# Designing a minibinder for a cyclophilin-like protein

The surface this binder covers combines a leucine- and arginine-rich helix with neighbouring loops that carry acidic and nonpolar side chains. It belongs to a cyclophilin-like domain-containing protein from Brachybacterium. All structures and binding outcomes here come from computation, not measurement.

Target sequence: MTSPRNGPQVLARRTLLALAVLGVAACGTRTPEGEHDDEEAGPMELTSGREIDDVVVELWKDGGEAALSGIVGVEFDDLLVFPEGTPAERVNEAAGGELLGGKYYQSSTQLFLFRAGGSAVLAAMISSDVFEHEIQNATFGPEVRIVAHGDQQLVTLES

Starting binder: MKLTKEEIKKKIREYFEKYPNAPLEEDYIFINRLYRKYLRQNGVIGDSKEFRKLKAEILEEVLQ

The binder has 64 residues and three helices, with the second supplying most of the starting interface. Each trial alters the current lead, meaning the best design so far, and is compared with it. Target residues are always identified as such; all others belong to the binder.

1. Does L24I with R52E make the binder–target association less stable? Yes, it is predicted to become far less stable. In the starting design, L24 in helix 2 rests against target L16, G85 and Y104, while R52 in helix 3 only grazes target V21 and S108. One substitution moves a branch closer to the backbone, and the other reverses a charge. The variant cannot be placed reliably on the target, so its contacts cannot show which matters.

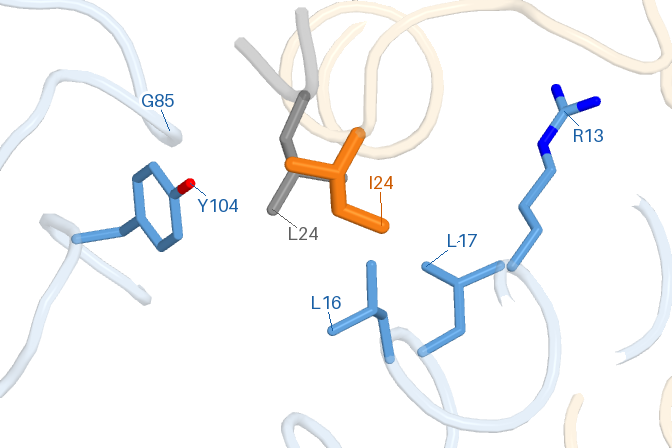
L24I near target L16, G85 and Y104, with the old side chain gray, the new one orange and target residues blue. In every panel, a dashed line is a polar contact in that particular model; only those that persist from model to model count as bonds in the text.

2. Could Y28R, R40K and L63G weaken the interaction? Yes, they are predicted to weaken it greatly. Y28 lies against target L17, E84 and G85, R40 hydrogen-bonds to the backbone of target D129, and L63 touches target R14. No dependable arrangement emerges for the variant. Losing an aromatic ring, a guanidinium group and a nonpolar side chain together may remove too much support.

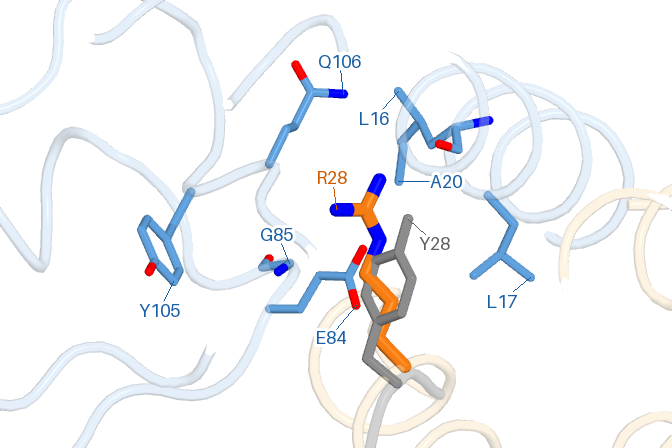
Y28R overlaid on the earlier pose, near target L17, E84 and G85.

3. Can you say whether the binder attaches better after R36A and R52E? No, it is expected to attach much less well. Alanine cannot keep the salt bridge between R36 in helix 2 and target D129, and glutamate makes position 52 negative. Both remove positive charge facing a partly acidic surface, but with the variant's position uncertain, neither can be singled out.

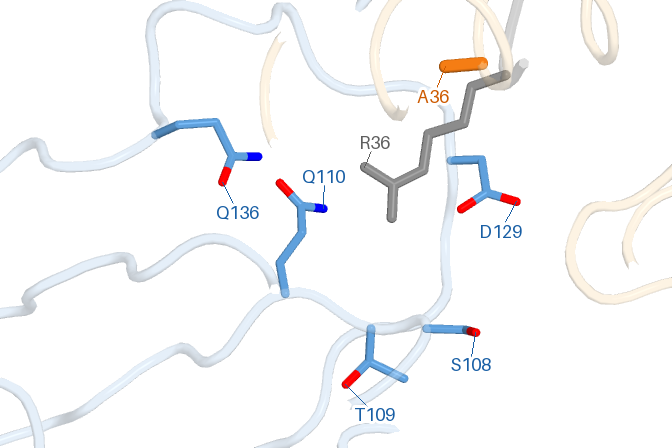
R36A overlaid on the earlier pose, near target Q110, D129 and Q136.

4. Do N21D, R36A and K49G tend to improve or spoil binding? They tend to spoil predicted binding. Loop residue N21 brushes target Q9 and R13, and K49 in helix 3 has no lasting target contact. Only R36 has a substantial interaction to lose, with target D129. The variant yields no trustworthy complex, leaving the cause open.

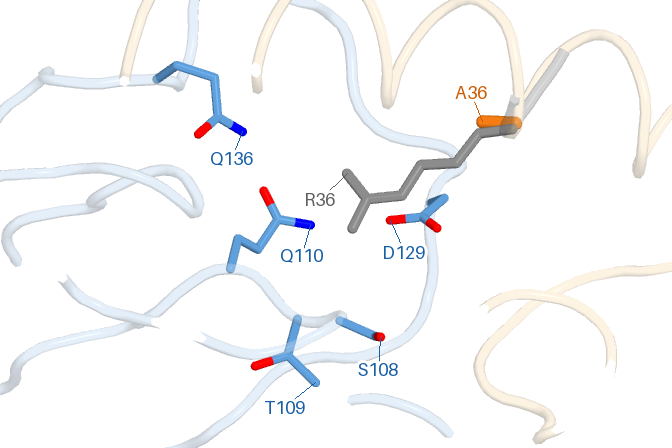
R36A with target S108, Q110 and D129.

5. Can the I45Y, S48T and E60D variant out-bind the current lead? No, it is predicted to fall short. I45, in the loop after helix 2, sits against target W60 and V130. In helix 3, S48 skims target S127 and E60 has no steady partner. Tyrosine may be too large for that nonpolar patch, though there is no reliable structure to confirm it.

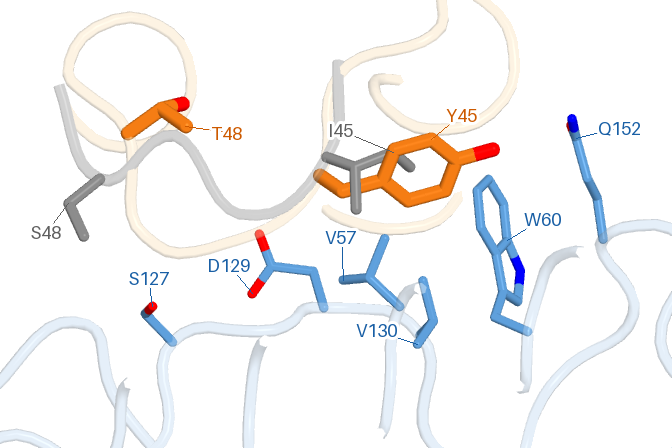
I45Y and S48T overlaid on the earlier pose, near target W60, S127 and V130.

6. Should you expect E25Y and R52W to boost binding? No, expect a steep decline. E25 in helix 2 lies on target P83 and G85 and forms a salt bridge with target R90, which neutral tyrosine cannot replace. Tryptophan adds bulk where R52 makes only light contact. Either could explain why the variant finds no convincing fit, and the starting design remains the current lead.

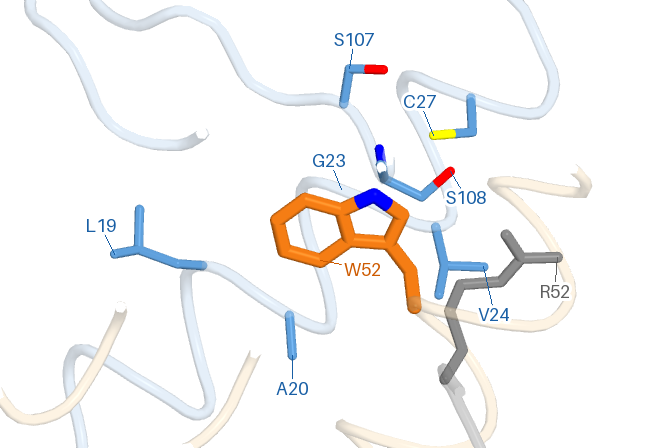
R52W near target A20, G23 and S108.

7. Does combining L24I, Y35L and R36A make the association less stable? No, it is predicted to become far more stable, and all three substitutions are carried forward. Position 24 exchanges contacts with target L16, G85 and Y104 for target R13 and L16, both on the target helix. A36 still touches target D129 without the salt bridge, position 35 has no steady contact before or after, and F51 leaves target S108. These contacts do not readily explain so large a gain. L24I and R36A both appear in earlier losing combinations, so a failed group does not condemn each member. Y35L is the newcomer, but it is not tested alone.

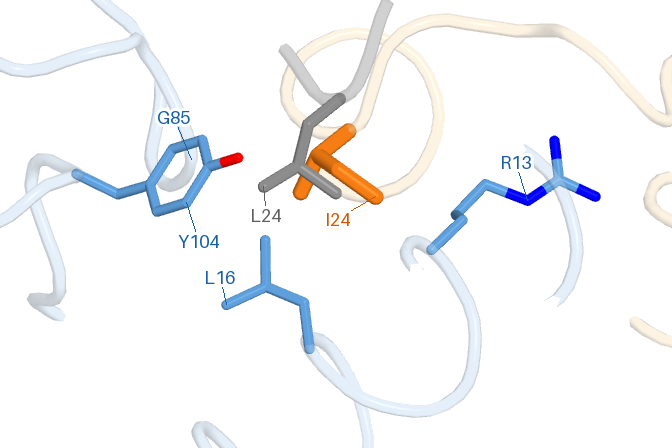
L24I with target R13, L16, G85 and Y104.

8. Could N21D and I45V weaken the interaction? Unlikely; they are predicted to strengthen it, and both join the current lead. Position 21 goes from brushing target Q9, V10 and R13 to brushing only target Q9. I45 now lies on target V57 and W60, whereas valine settles on target W60 and V130. F51 also regains target S108. The smaller branched side chain may suit the patch better, although the aspartate could contribute too.

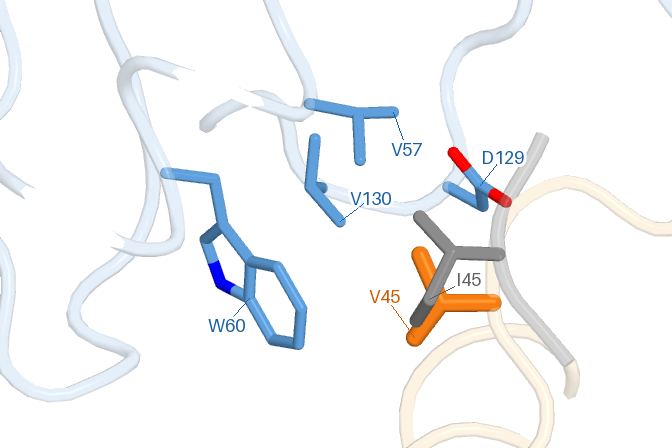
I45V near target V57, W60 and V130.

9. Does the binder attach better after I24V and V45Y? No, it is modelled to attach less well. In the current lead, I24 nestles among target A12, T15, L16 and Y104, while the shorter valine meets only target G85. Y45 keeps target W60, trades target V130 for V57 and K61, and hydrogen-bonds to that lysine. The new bond does not rescue the pair, perhaps because so much nonpolar contact disappears at position 24.

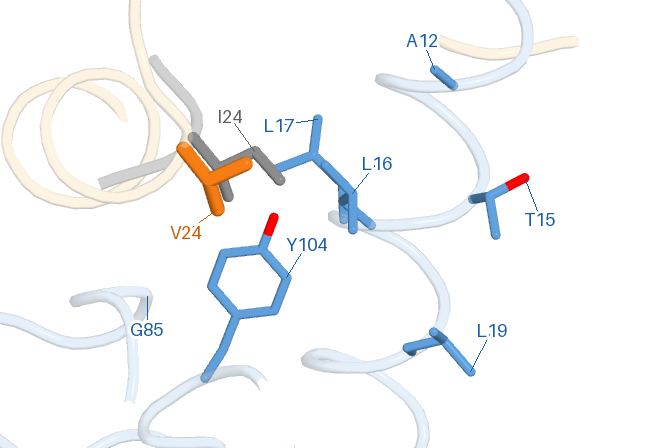
I24V among target A12, T15, L16, G85 and Y104.

10. Would you say F16L, L35V and V45L improve or spoil binding? They are predicted to spoil it badly. F16 in helix 1 covers target R13 and L16, V45 meets target W60 and V130, and L35 has no regular partner on the target. The variant has no credible placement. Possible causes include the lost aromatic face, valine's lower preference for helices and a poorer shape at position 45.

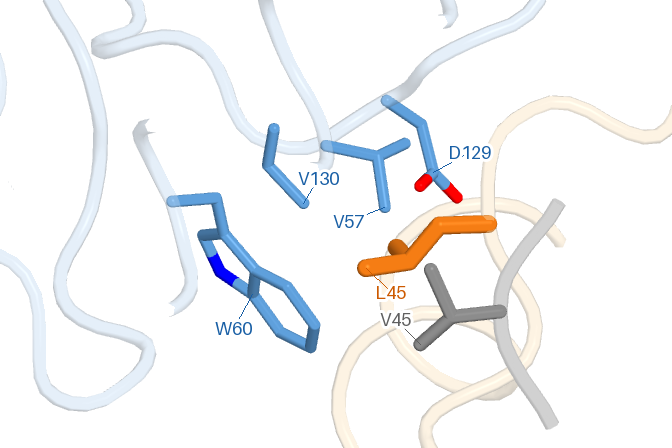
V45L near target V57, W60 and V130.

11. Can the I24S and E60F variant out-bind the current lead? No, its predicted binding falls far short. Serine puts a small polar group where isoleucine covers the target helix and target Y104, while E60 only grazes target L17. Lost hydrophobic contact at position 24 is a plausible cause, but the new complex is too uncertain to inspect.

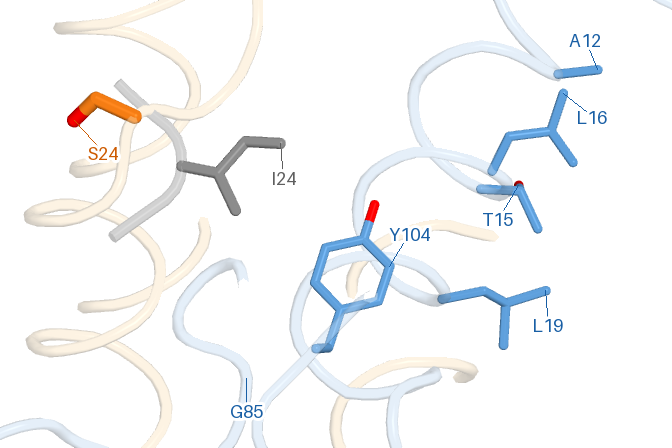
I24S among target A12, T15, L16 and Y104.

12. Should you expect a boost from I24V and K55Q? No, expect a large decline. V24 touches target L16 and L17 but gives up target A12, T15 and Y104. K55 in helix 3 rests on target A20, forms a salt bridge with target E84 and hydrogen-bonds to target S108; neutral glutamine holds no steady contact. The drop exceeds that in trial 9, which also contains I24V, suggesting that the lysine matters.

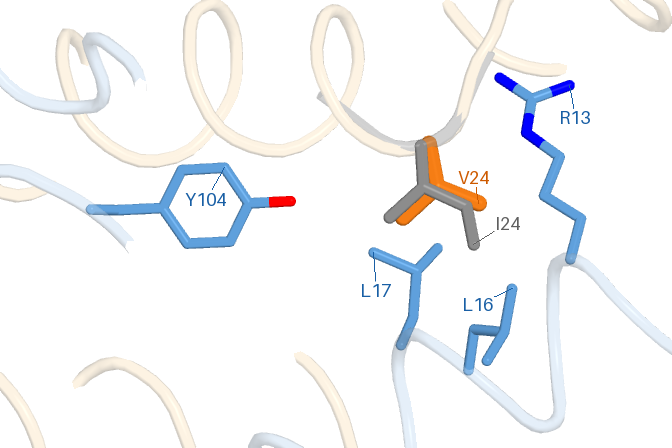
I24V near target L16, L17 and Y104, with the old binder overlaid on the new pose.

13. Do F16D, D27W and D47R make the association less stable? Yes, its computed stability falls sharply. D16 gains a salt bridge to target R13 but loses phenylalanine's packing against target R13 and L16. W27 lies against target R13, giving up aspartate's salt bridge there and its contact with target L16. Position 47 stays marginal beside target D129, and R33 gains a hydrogen bond to target H133. The target arginine still has an acid and an aromatic neighbour, so their placement, and coverage of target L16, probably matter.

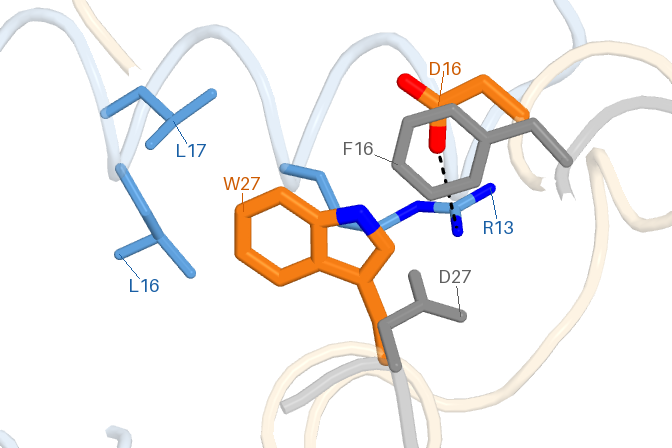
F16D and D27W with target R13, L16 and L17.

14. Could Y28N and L59F weaken the interaction? Yes, a large weakening is predicted. Y28 spans target L16, L19, E84 and G85 and hydrogen-bonds to the backbone of target L16; asparagine reaches only target E84. F59 keeps target L17 and adds target V21. The binder shifts, bringing D27 onto target L17 and K55 onto target V21, while F51 loses its packing and K55 its hydrogen bond with target S108. Tyrosine's reach between the target's helix and loop may help hold the binder in place.

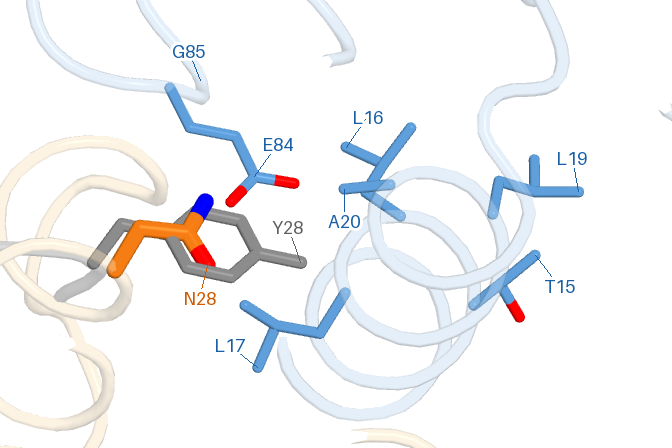
Y28N with target L16, L19, E84 and G85.

15. Can you tell whether the binder attaches better after P20W and F51S? No, it is predicted to attach far less well. P20 only skims target Q9 and R13, but its rigid ring may shape the loop after helix 1. F51 rests on target S108, and serine offers much less surface. With no reliable model of the bound variant, both explanations remain tentative.

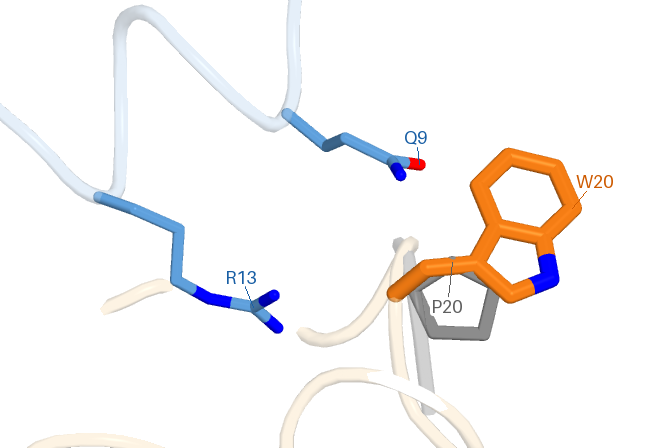
P20W overlaid on the earlier pose, near target Q9 and R13.

16. Do D27T and K55F tend to improve or spoil binding? They spoil predicted binding severely. D27 pairs with target R13 and K55 with target E84, and neither replacement carries a charge. The variant settles into no clear position, consistent with these salt bridges helping to orient helices 2 and 3.

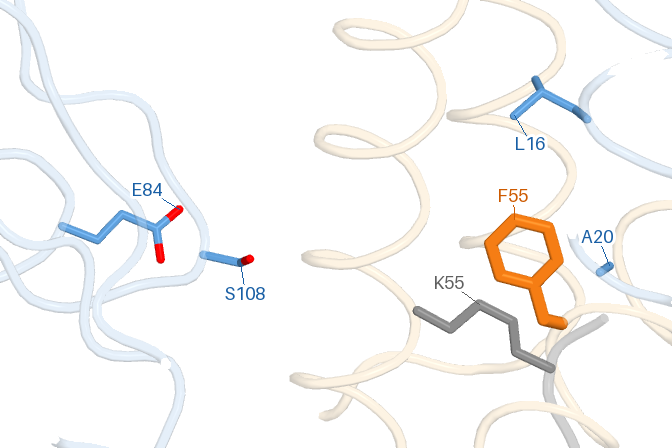
K55F near target A20, E84 and S108.

17. Can the D21W, I29T and N32H variant out-bind the current lead? No, it is expected to fall well short. D21 is peripheral, but in helix 2, I29 fits against target P83, H133 and Q136, and N32 hydrogen-bonds to target E84. Threonine offers less nonpolar surface, and histidine may not reproduce the bond's geometry. The variant's own contacts cannot be established.

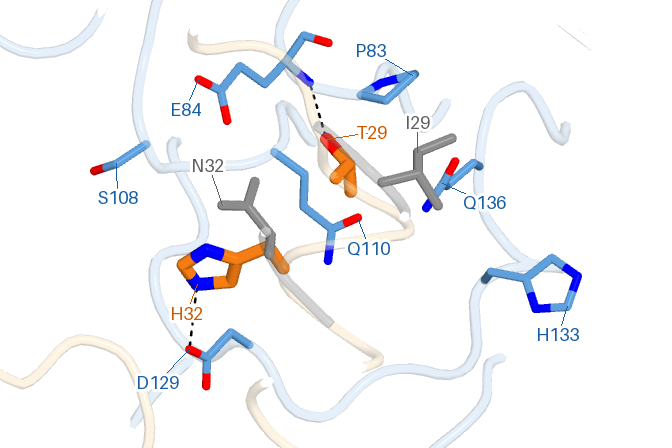
I29T and N32H with target P83, E84, H133 and Q136.

18. Should you expect Y15L, I31V and V45E to boost binding? No, expect a major decline. Y15 and I31 make only glancing contact with target R13 and L16, respectively. Glutamate at position 45 would bring a charge to the nonpolar patch of target W60 and V130, near acidic target D129. That mismatch is plausible, though no dependable complex is available to check it.

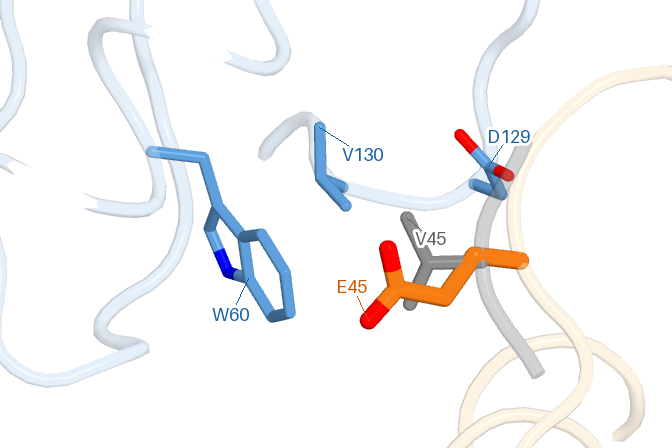
V45E overlaid on the earlier pose, near target W60, D129 and V130.

The best design overall comes from trial 8. It carries N21D, L24I, Y35L, R36A and I45V, and is predicted to bind far better than the start.

Final binder: MKLTKEEIKKKIREYFEKYPDAPIEEDYIFINRLLAKYLRQNGVVGDSKEFRKLKAEILEEVLQ

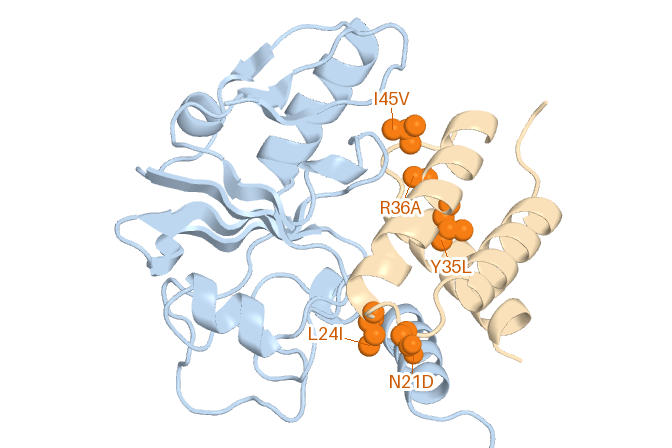
The final complex, with the target pale blue, the binder pale orange and side chains that differ from the start as orange spheres.

What does this target want from a binder? Since every trial combines substitutions, preferences at single positions are inferences. Along the target helix, the predictions favor nonpolar coverage of target L16: an aromatic ring at position 16, isoleucine at 24, and tyrosine at 28 reaching across to target E84 and G85. They also favor keeping isoleucine at 29 against target P83 and H133, and a compact valine at 45 against target W60 and V130.

Around these contacts, the favored design pairs D27 with target R13, E25 with target R90, and K55 and N32 with target E84. R40 and the backbone of G46 hydrogen-bond to target D129, while F51 rests on target S108. Alanine suffices at 36 alongside I24 and L35, so not every salt bridge is needed.

The predictions argue against smaller or more polar side chains at 24, larger or charged ones at 45, and removing the rings at 16, 28 or 51. They also disfavor combinations that replace R52 with glutamate or tryptophan, or that erase the charges at 25, 27 or 55.